# Side-chain recognition in a minibinder for a KNR4-like protein

The target is the KNR4-like cell wall assembly/cell proliferation coordinating protein of Leptonema illini, possibly a single domain of it.

Target sequence: MGYPMRWTSQFSAVDKLQIIEIEETLGVVFPKDFSDILRQYPLGSSEDEVIDFGQFKEKVFAGLLNVGEPDDLITVAKSMGDALPENTVPFGTDPFGNLFCFRWMNSGEPQVVYWDHETYGRTEDIEKSIFFVAASWKEFLSKLYTPA

Starting design: MEDREDKRDEFRREILKRLKDQIASLSEGDKLYVQRLPFALRTLNRLKRRTRNKELREEIEELEKEIKKLREEAKK

In silico complex, binder last:
Amino acid sequence: MGYPMRWTSQFSAVDKLQIIEIEETLGVVFPKDFSDILRQYPLGSSEDEVIDFGQFKEKVFAGLLNVGEPDDLITVAKSMGDALPENTVPFGTDPFGNLFCFRWMNSGEPQVVYWDHETYGRTEDIEKSIFFVAASWKEFLSKLYTPA
Amino acid sequence: MEDREDKRDEFRREILKRLKDQIASLSEGDKLYVQRLPFALRTLNRLKRRTRNKELREEIEELEKEIKKLREEAKK
Repeated sequence: MGYPMRWTSQFSAVDKLQIIEIEETLGVVFPKDFSDILRQYPLGSSEDEVIDFGQFKEKVFAGLLNVGEPDDLITVAKSMGDALPENTVPFGTDPFGNLFCFRWMNSGEPQVVYWDHETYGRTEDIEKSIFFVAASWKEFLSKLYTPA
Repeated sequence: MEDREDKRDEFRREILKRLKDQIASLSEGDKLYVQRLPFALRTLNRLKRRTRNKELREEIEELEKEIKKLREEAKK
């Protein structure tokens, strides 16, 4: 869709150099469209907050992680340790302890996946806690909708 | 009032119910989940601001207090 989503944040926009520092620290390059939104709306949320993917219906996208304190991308990624596969970086959350992440399967754009904390706690196979959401950031946004 | 606002409150109550059930079943040592409690609080605050239903707002406030207590206990 060409219509921009409506984002709000209680934090001020940040310099793009702060995004670059996050990328260097995490060893990734985020999609440009994502970086633009993140820097303008750190810890931001959207009116279109519900998403369906695979067998899951009405999952909640609560919002983006932050650039700095609190709940920043670097701190959250480090807190996950071995709970996430390689080349998997959280960018957002739901209300229930789960994460929306980018996952790079190759040198191209990352896909969006969902990490389910309850499944992780009940299995030793971390891949079973990972669910495909969208092939790209743009597709992820196009799947979001307002409930009712 | 509009039927859309009633349906939005039904959605908000479902989120609230899922959070309550999750908190009620929380086991000791769910470290990754405890680190995510601030996100639940941010969601609850957003739901509280959006609803026009006083009873729902009060229920949200009660759950916020419970979650804040869990956060403080986890710091010990």

All structures and binding effects described here are model predictions, not experimental findings.

The 76-residue starting design meets the target with two helices and their connecting loop. On helix 1, I15, L19 and Q22 gather around the target's P95–F96 loop. On helix 2, F39 rests against the target's L65, D71 and T93, while R42, R46 and R50 pair with target carboxylates. Each variant is compared with the template, the best design so far, which changes only when a variant improves on it.

1. I15K + Q22E + Q35A + R50E. I15 touches the target's V60 and F96, Q22 hydrogen-bonds to its F96 backbone and H117, Q35 grazes its S79, and R50 pairs with its E49. The variant is predicted to associate far less readily than the template and cannot be placed reliably. Lysine in a nonpolar patch and glutamate facing glutamate are both plausible causes.

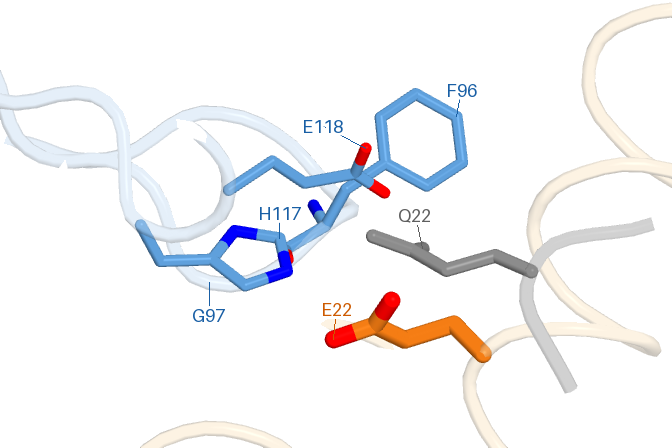
Q22E near the target's F96, H117 and E118, with the old side chain gray, the new one orange and target residues blue. Only one of the repeated predictions is pictured each time, with dashes for its possible hydrogen bonds; only those that persist from model to model count as bonds in the text.

2. R36N. This helix 2 arginine lies against the target's G97 and L99. The variant shows reduced predicted binding, with no dependable placement. The shorter asparagine may give up packing that this template needs.

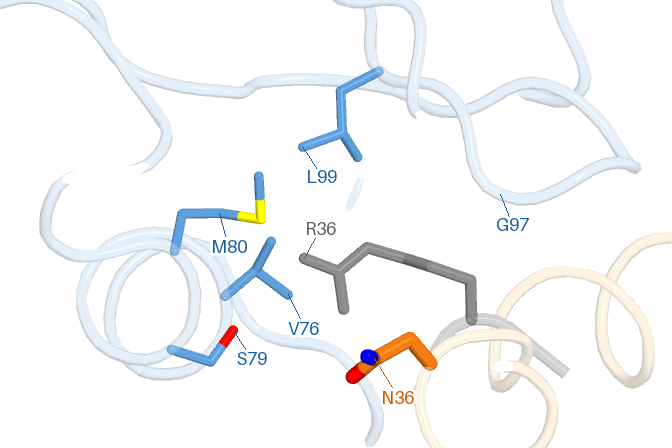
R36N beside the target's M80, G97 and L99.

3. R18K + T43D + R49Q + R50M. R18 touches the target's F96 near the like-charged K59, T43 contacts its P95, R49 brushes its Q10, and R50 pairs with its E49. The computed outcome is strongly negative for binding, and the geometry is uncertain. Pressing a carboxylate against proline could be costly, though no substitution is isolated.

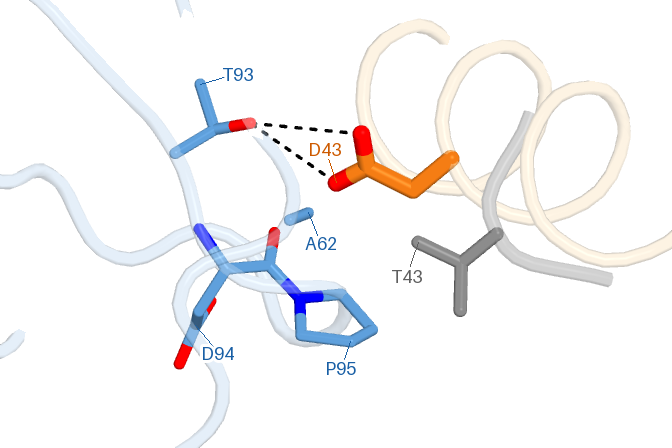
T43D near the target's A62, D94 and P95.

4. R18Y + F39L + T43V + R46Y. R18 and T43 flank the target's P95–F96 loop, F39 covers its L65, D71 and T93, and R46 bonds to its E49 and A62 backbone. Relative to the template, these substitutions greatly weaken the modelled association, leaving no trustworthy arrangement. Tyrosine cannot replace a salt bridge and leucine offers less surface than phenylalanine; either may matter.

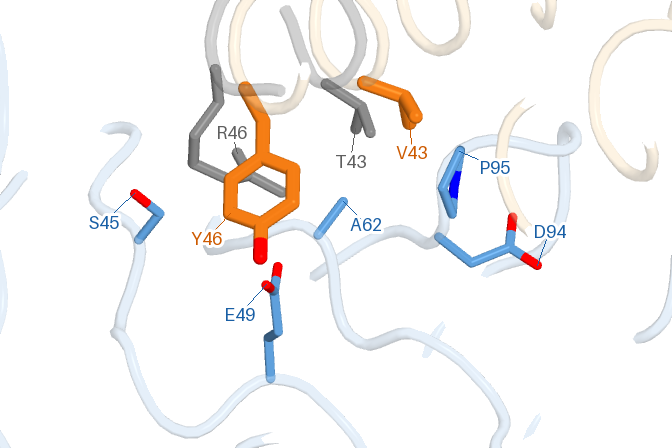
R46Y and T43V, laid onto the earlier design's pose, near the target's E49, A62 and P95.

5. F11V + I15V + R18W + L47F. On helix 1, F11 touches the target's V50 and P147, I15 its V60 and F96, and R18 its F96. L47, on helix 2, has no lasting partner. Once these are introduced, the design is predicted to bind more tightly, and it becomes the template. The binder shifts: V11 keeps the same partners, V15 meets the target's V60 and P95, W18 spreads over its D94–F96, and F47 skims its E49. Smaller side chains may let helix 1 settle differently, but the credit belongs to the set.

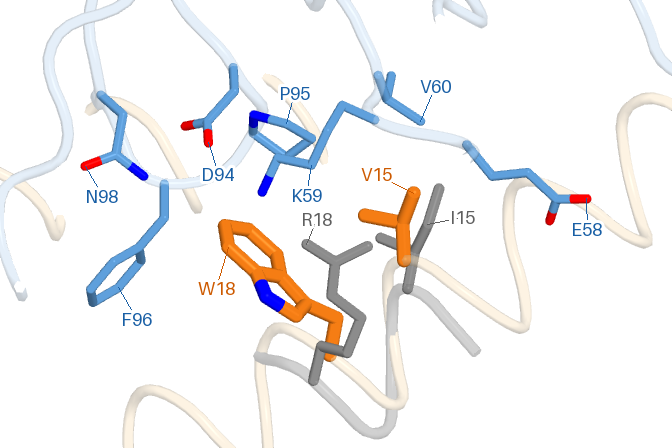
R18W and I15V beside the target's K59, V60, P95 and F96.

6. L32F. In the shifted template, this loop leucine makes no persistent target contact. The variant is predicted to associate more readily and is carried forward. F32 reaches the target's W115, probably because the larger ring spans a gap, and Q22 regains its hydrogen bond to the target's H117.

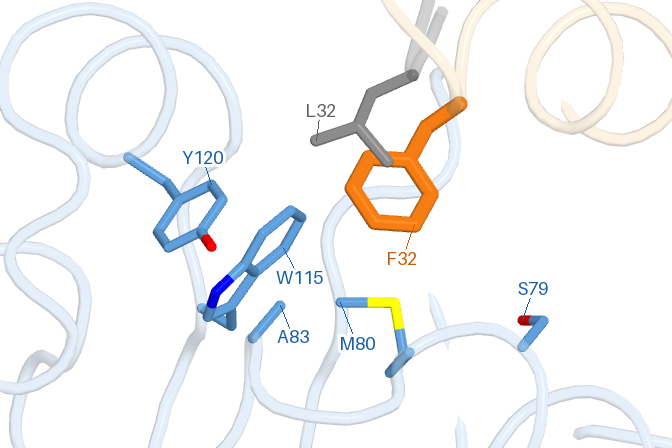
L32F near the target's M80, W115 and Y120.

7. R8S + P38R. R8, on helix 1, leans against the target's T146, and P38, on helix 2, just reaches its D71. The variant shows improved predicted binding and becomes the template. S8 makes only light contact, while R38 forms a salt bridge with the target's D71 and R12 gains one with its E49. Charge pairing and removal of a helix proline may both help, although neither substitution is tested alone.

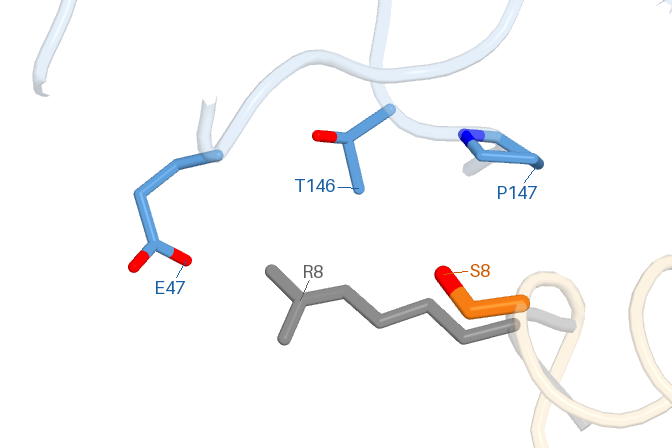
R8S beside the target's E47, T146 and P147.

8. K7P. K7, early in helix 1, touches the target's terminal P147 and A148. The computed outcome is essentially flat for binding, so K7 stays. Proline keeps the same partners, suggesting that this contact needs no charge.

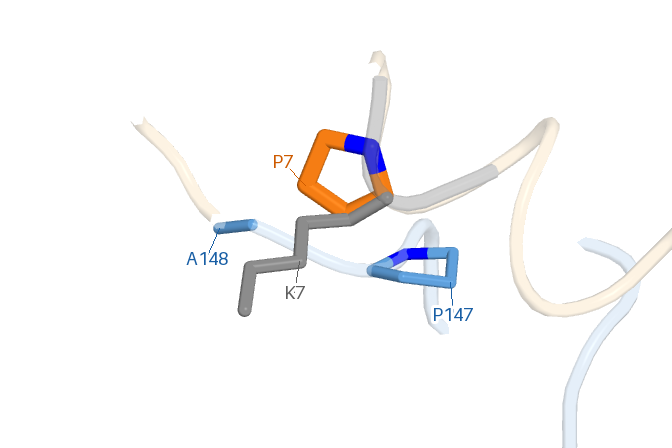
K7P beside the target's P147 and A148.

9. W18K. W18 covers the target's P95 and F96. Relative to the template, the substitution hardly alters the modelled association, and W18 stays. Lysine still touches the target's F96 despite nearing its K59, and V15 gains contact with that ring. Such compensation may explain why tryptophan is dispensable here.

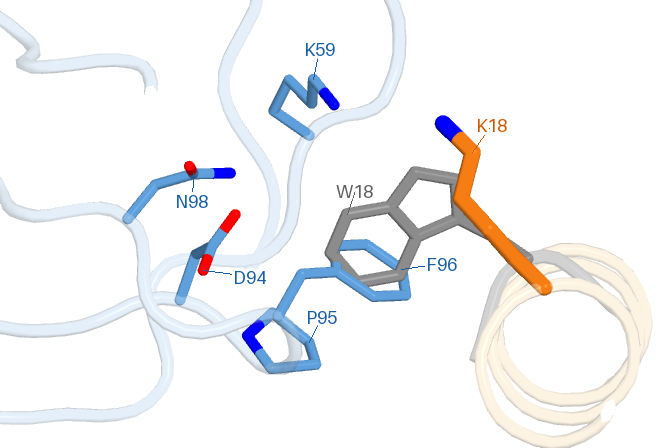
W18K near the target's K59, P95 and F96.

10. Q22M + R36N. Q22 hydrogen-bonds to the target's H117 and E118, R36 now bonds to its F96 backbone, and both touch that phenylalanine. With both substitutions, the design is predicted to be a much weaker binder and has no well-defined placement. Methionine cannot reproduce the amide's hydrogen bonds, and shortening residue 36 may compound the loss.

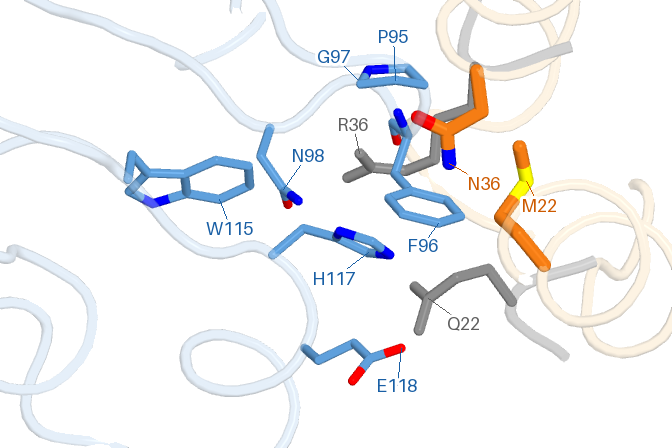
R36N and Q22M around the target's F96, H117 and E118.

11. W18R + T43A + F47L + R50K. W18 and T43 touch the target's P95, F47 meets its V60, and R50 pairs with its E49. The variant is predicted to associate far less readily. K50 preserves the salt bridge and A43 still touches the proline, but L47 loses its contact and R18 approaches the target's K59. Since lysine is tolerated at 18, charge alone is an unlikely explanation; thinner packing across several sites may contribute.

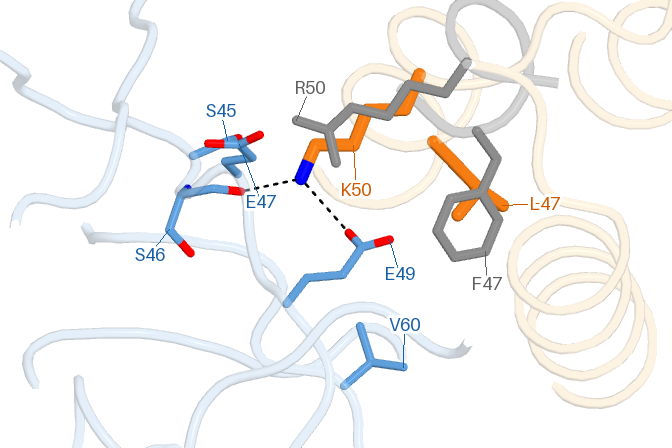
R50K and F47L near the target's S46, E49 and V60.

12. Q35R. Q35, near the start of helix 2, only brushes the target's V76 and S79. The variant shows improved predicted binding and becomes the template. R35 hydrogen-bonds to the target's S79, probably because the longer side chain brings a donor within reach.

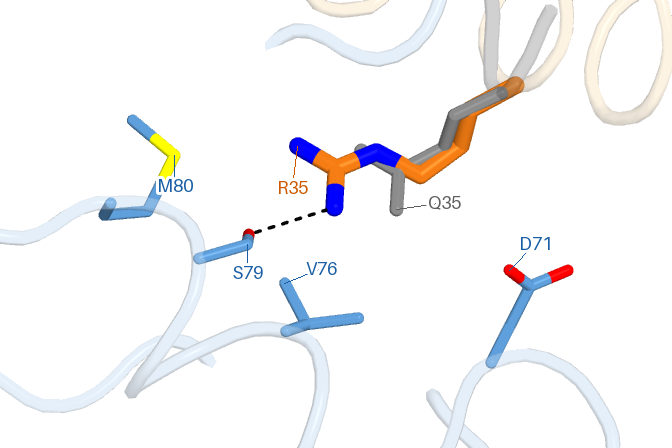
Q35R near the target's V76, S79 and M80.

13. L26V + R36N. The loop residue L26 touches the target's F96, and R36 bonds to its F96 and G97 backbone. The computed outcome is about neutral for binding, and the template stands. V26 makes only glancing contact, while N36 loses the hydrogen bonds but still lies against both residues. This tolerance casts suspicion on Q22M in variant 10, although the templates differ.

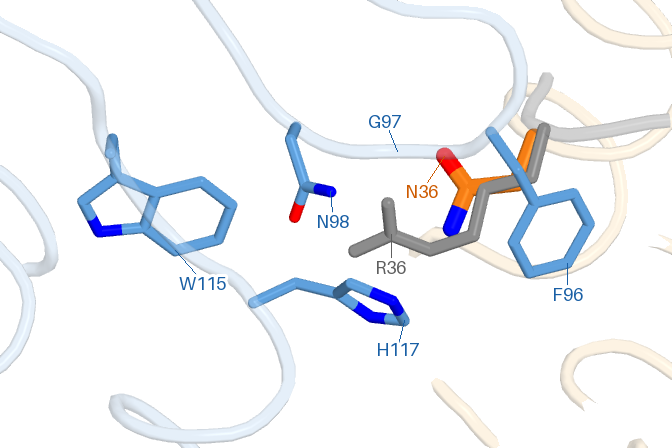
R36N beside the target's F96, G97 and H117.

14. A40W. A40, on helix 2, forms a backbone-to-backbone hydrogen bond with the target's P95. Relative to the template, the substitution greatly weakens the modelled association. W40 touches the target's F96 and bonds to the backbone there, but L19 loses contact with the target's P95 and Q22 with its F96. The bulky indole probably crowds a closely fitted site.

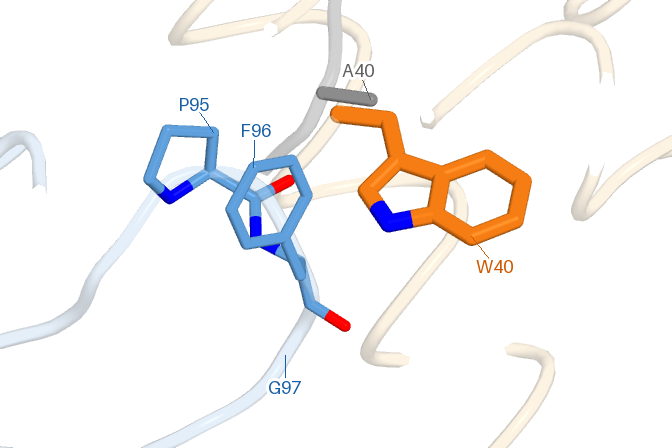
A40W beside the target's P95, F96 and G97.

15. K7E + K31M + F32S + R36F. K7 touches the target's C-terminus, K31 bonds to its S79 backbone, F32 now rests against its S79 and M80, and R36 bonds to its F96–G97 backbone. Once these are introduced, predicted binding becomes much weaker and the placement unreliable. Losing the ring at 32 is a plausible cause, given variant 6, but the effects cannot be separated.

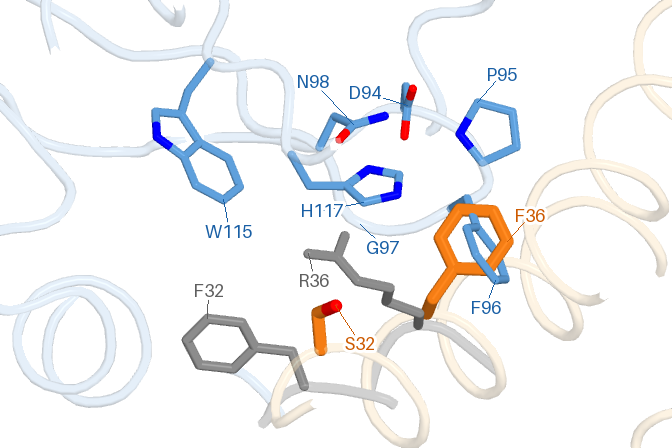
R36F and F32S, laid onto the earlier design's pose, near the target's F96, W115 and H117.

16. R36H + F39N + T43V + R46K. Along helix 2, R36 and T43 contact the target's P95–G97 loop, F39 spans its L65, D71, T93 and G97, and R46 bonds to its E49 and A62. The variant is predicted to associate far less readily, with no credible geometry. As in variant 4, positions 39, 43 and 46 change together, suggesting that this face matters without singling out a residue.

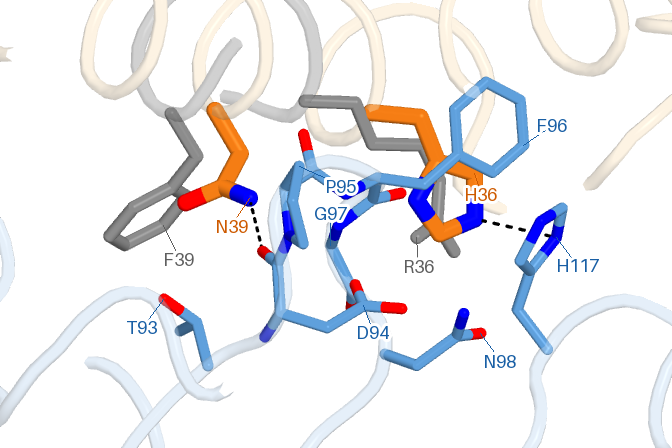
R36H and F39N near the target's T93, F96 and G97.

17. R50L. R50 pairs with the target's E49 and hydrogen-bonds to its S46 backbone. The variant shows essentially unchanged predicted binding, and R50 stays. Leucine finds no stable partner, but R12 and R46 also pair with the target's E49, which may make this arginine redundant.

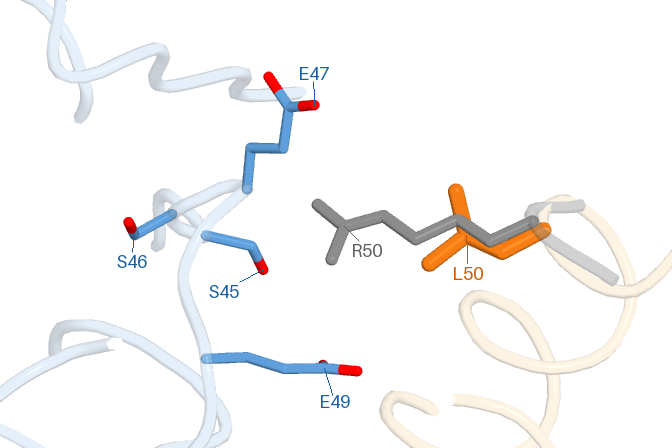
R50L near the target's S46, E47 and E49.

18. R36N. R36 bonds to the target's F96–G97 backbone and touches its H117. The computed outcome is about level for binding, so R36 stays. N36 still lies against the target's F96 and G97, and F39 gains contact with that phenylalanine. The same substitution is unfavorable in variant 2; the interface built since then probably depends less on this arginine.

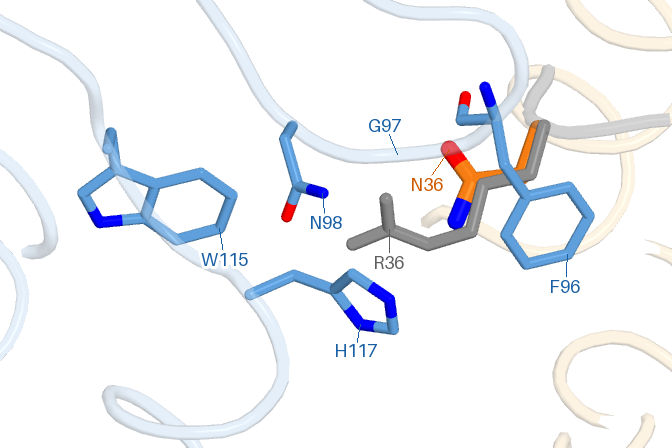
R36N near the target's F96, G97, W115 and H117.

The best design overall is variant 12, which carries R8S + F11V + I15V + R18W + L32F + Q35R + P38R + L47F. Its predicted binding is far better than that of the starting design, and its interface is modelled with confidence.

Final design: MEDREDKSDEVRREVLKWLKDQIASLSEGDKFYVRRLRFALRTLNRFKRRTRNKELREEIEELEKEIKKLREEAKK

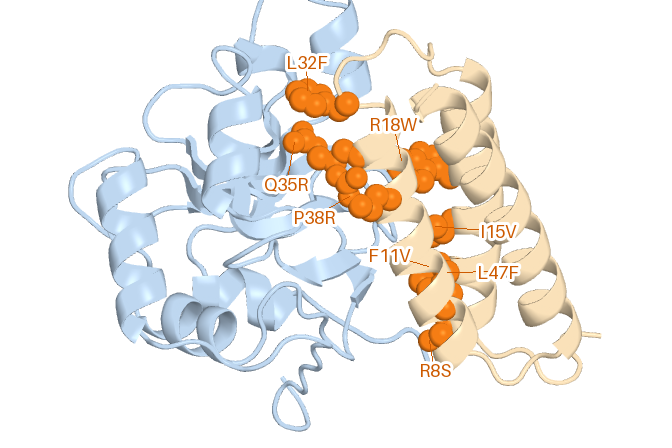
The final complex, with the target pale blue, the binder pale orange and side chains that differ from the start as orange spheres.

The predictions favor a close, largely nonpolar enclosure of the target's P95–F96 loop, formed by the binder's V15, W18, L19, I23 and T43, with a small residue at 40. Beside it, they favor an aromatic ring at 32 and an arginine at 35 that reaches the target's S79. These two preferences and the one at 40 rest on single substitutions. Evidence from combined substitutions supports a hydrogen-bonding glutamine at 22, phenylalanine at 39 and 47, and arginines at 38 and 46 facing the target's D71 and E49.

Positions 7, 18, 36 and 50 each accept at least one quite different side chain in the later templates. The predictions argue against bulk at 40 and, less certainly, against charge at 15 or 43, loss of the amide at 22, and reworking the middle of helix 2 all at once.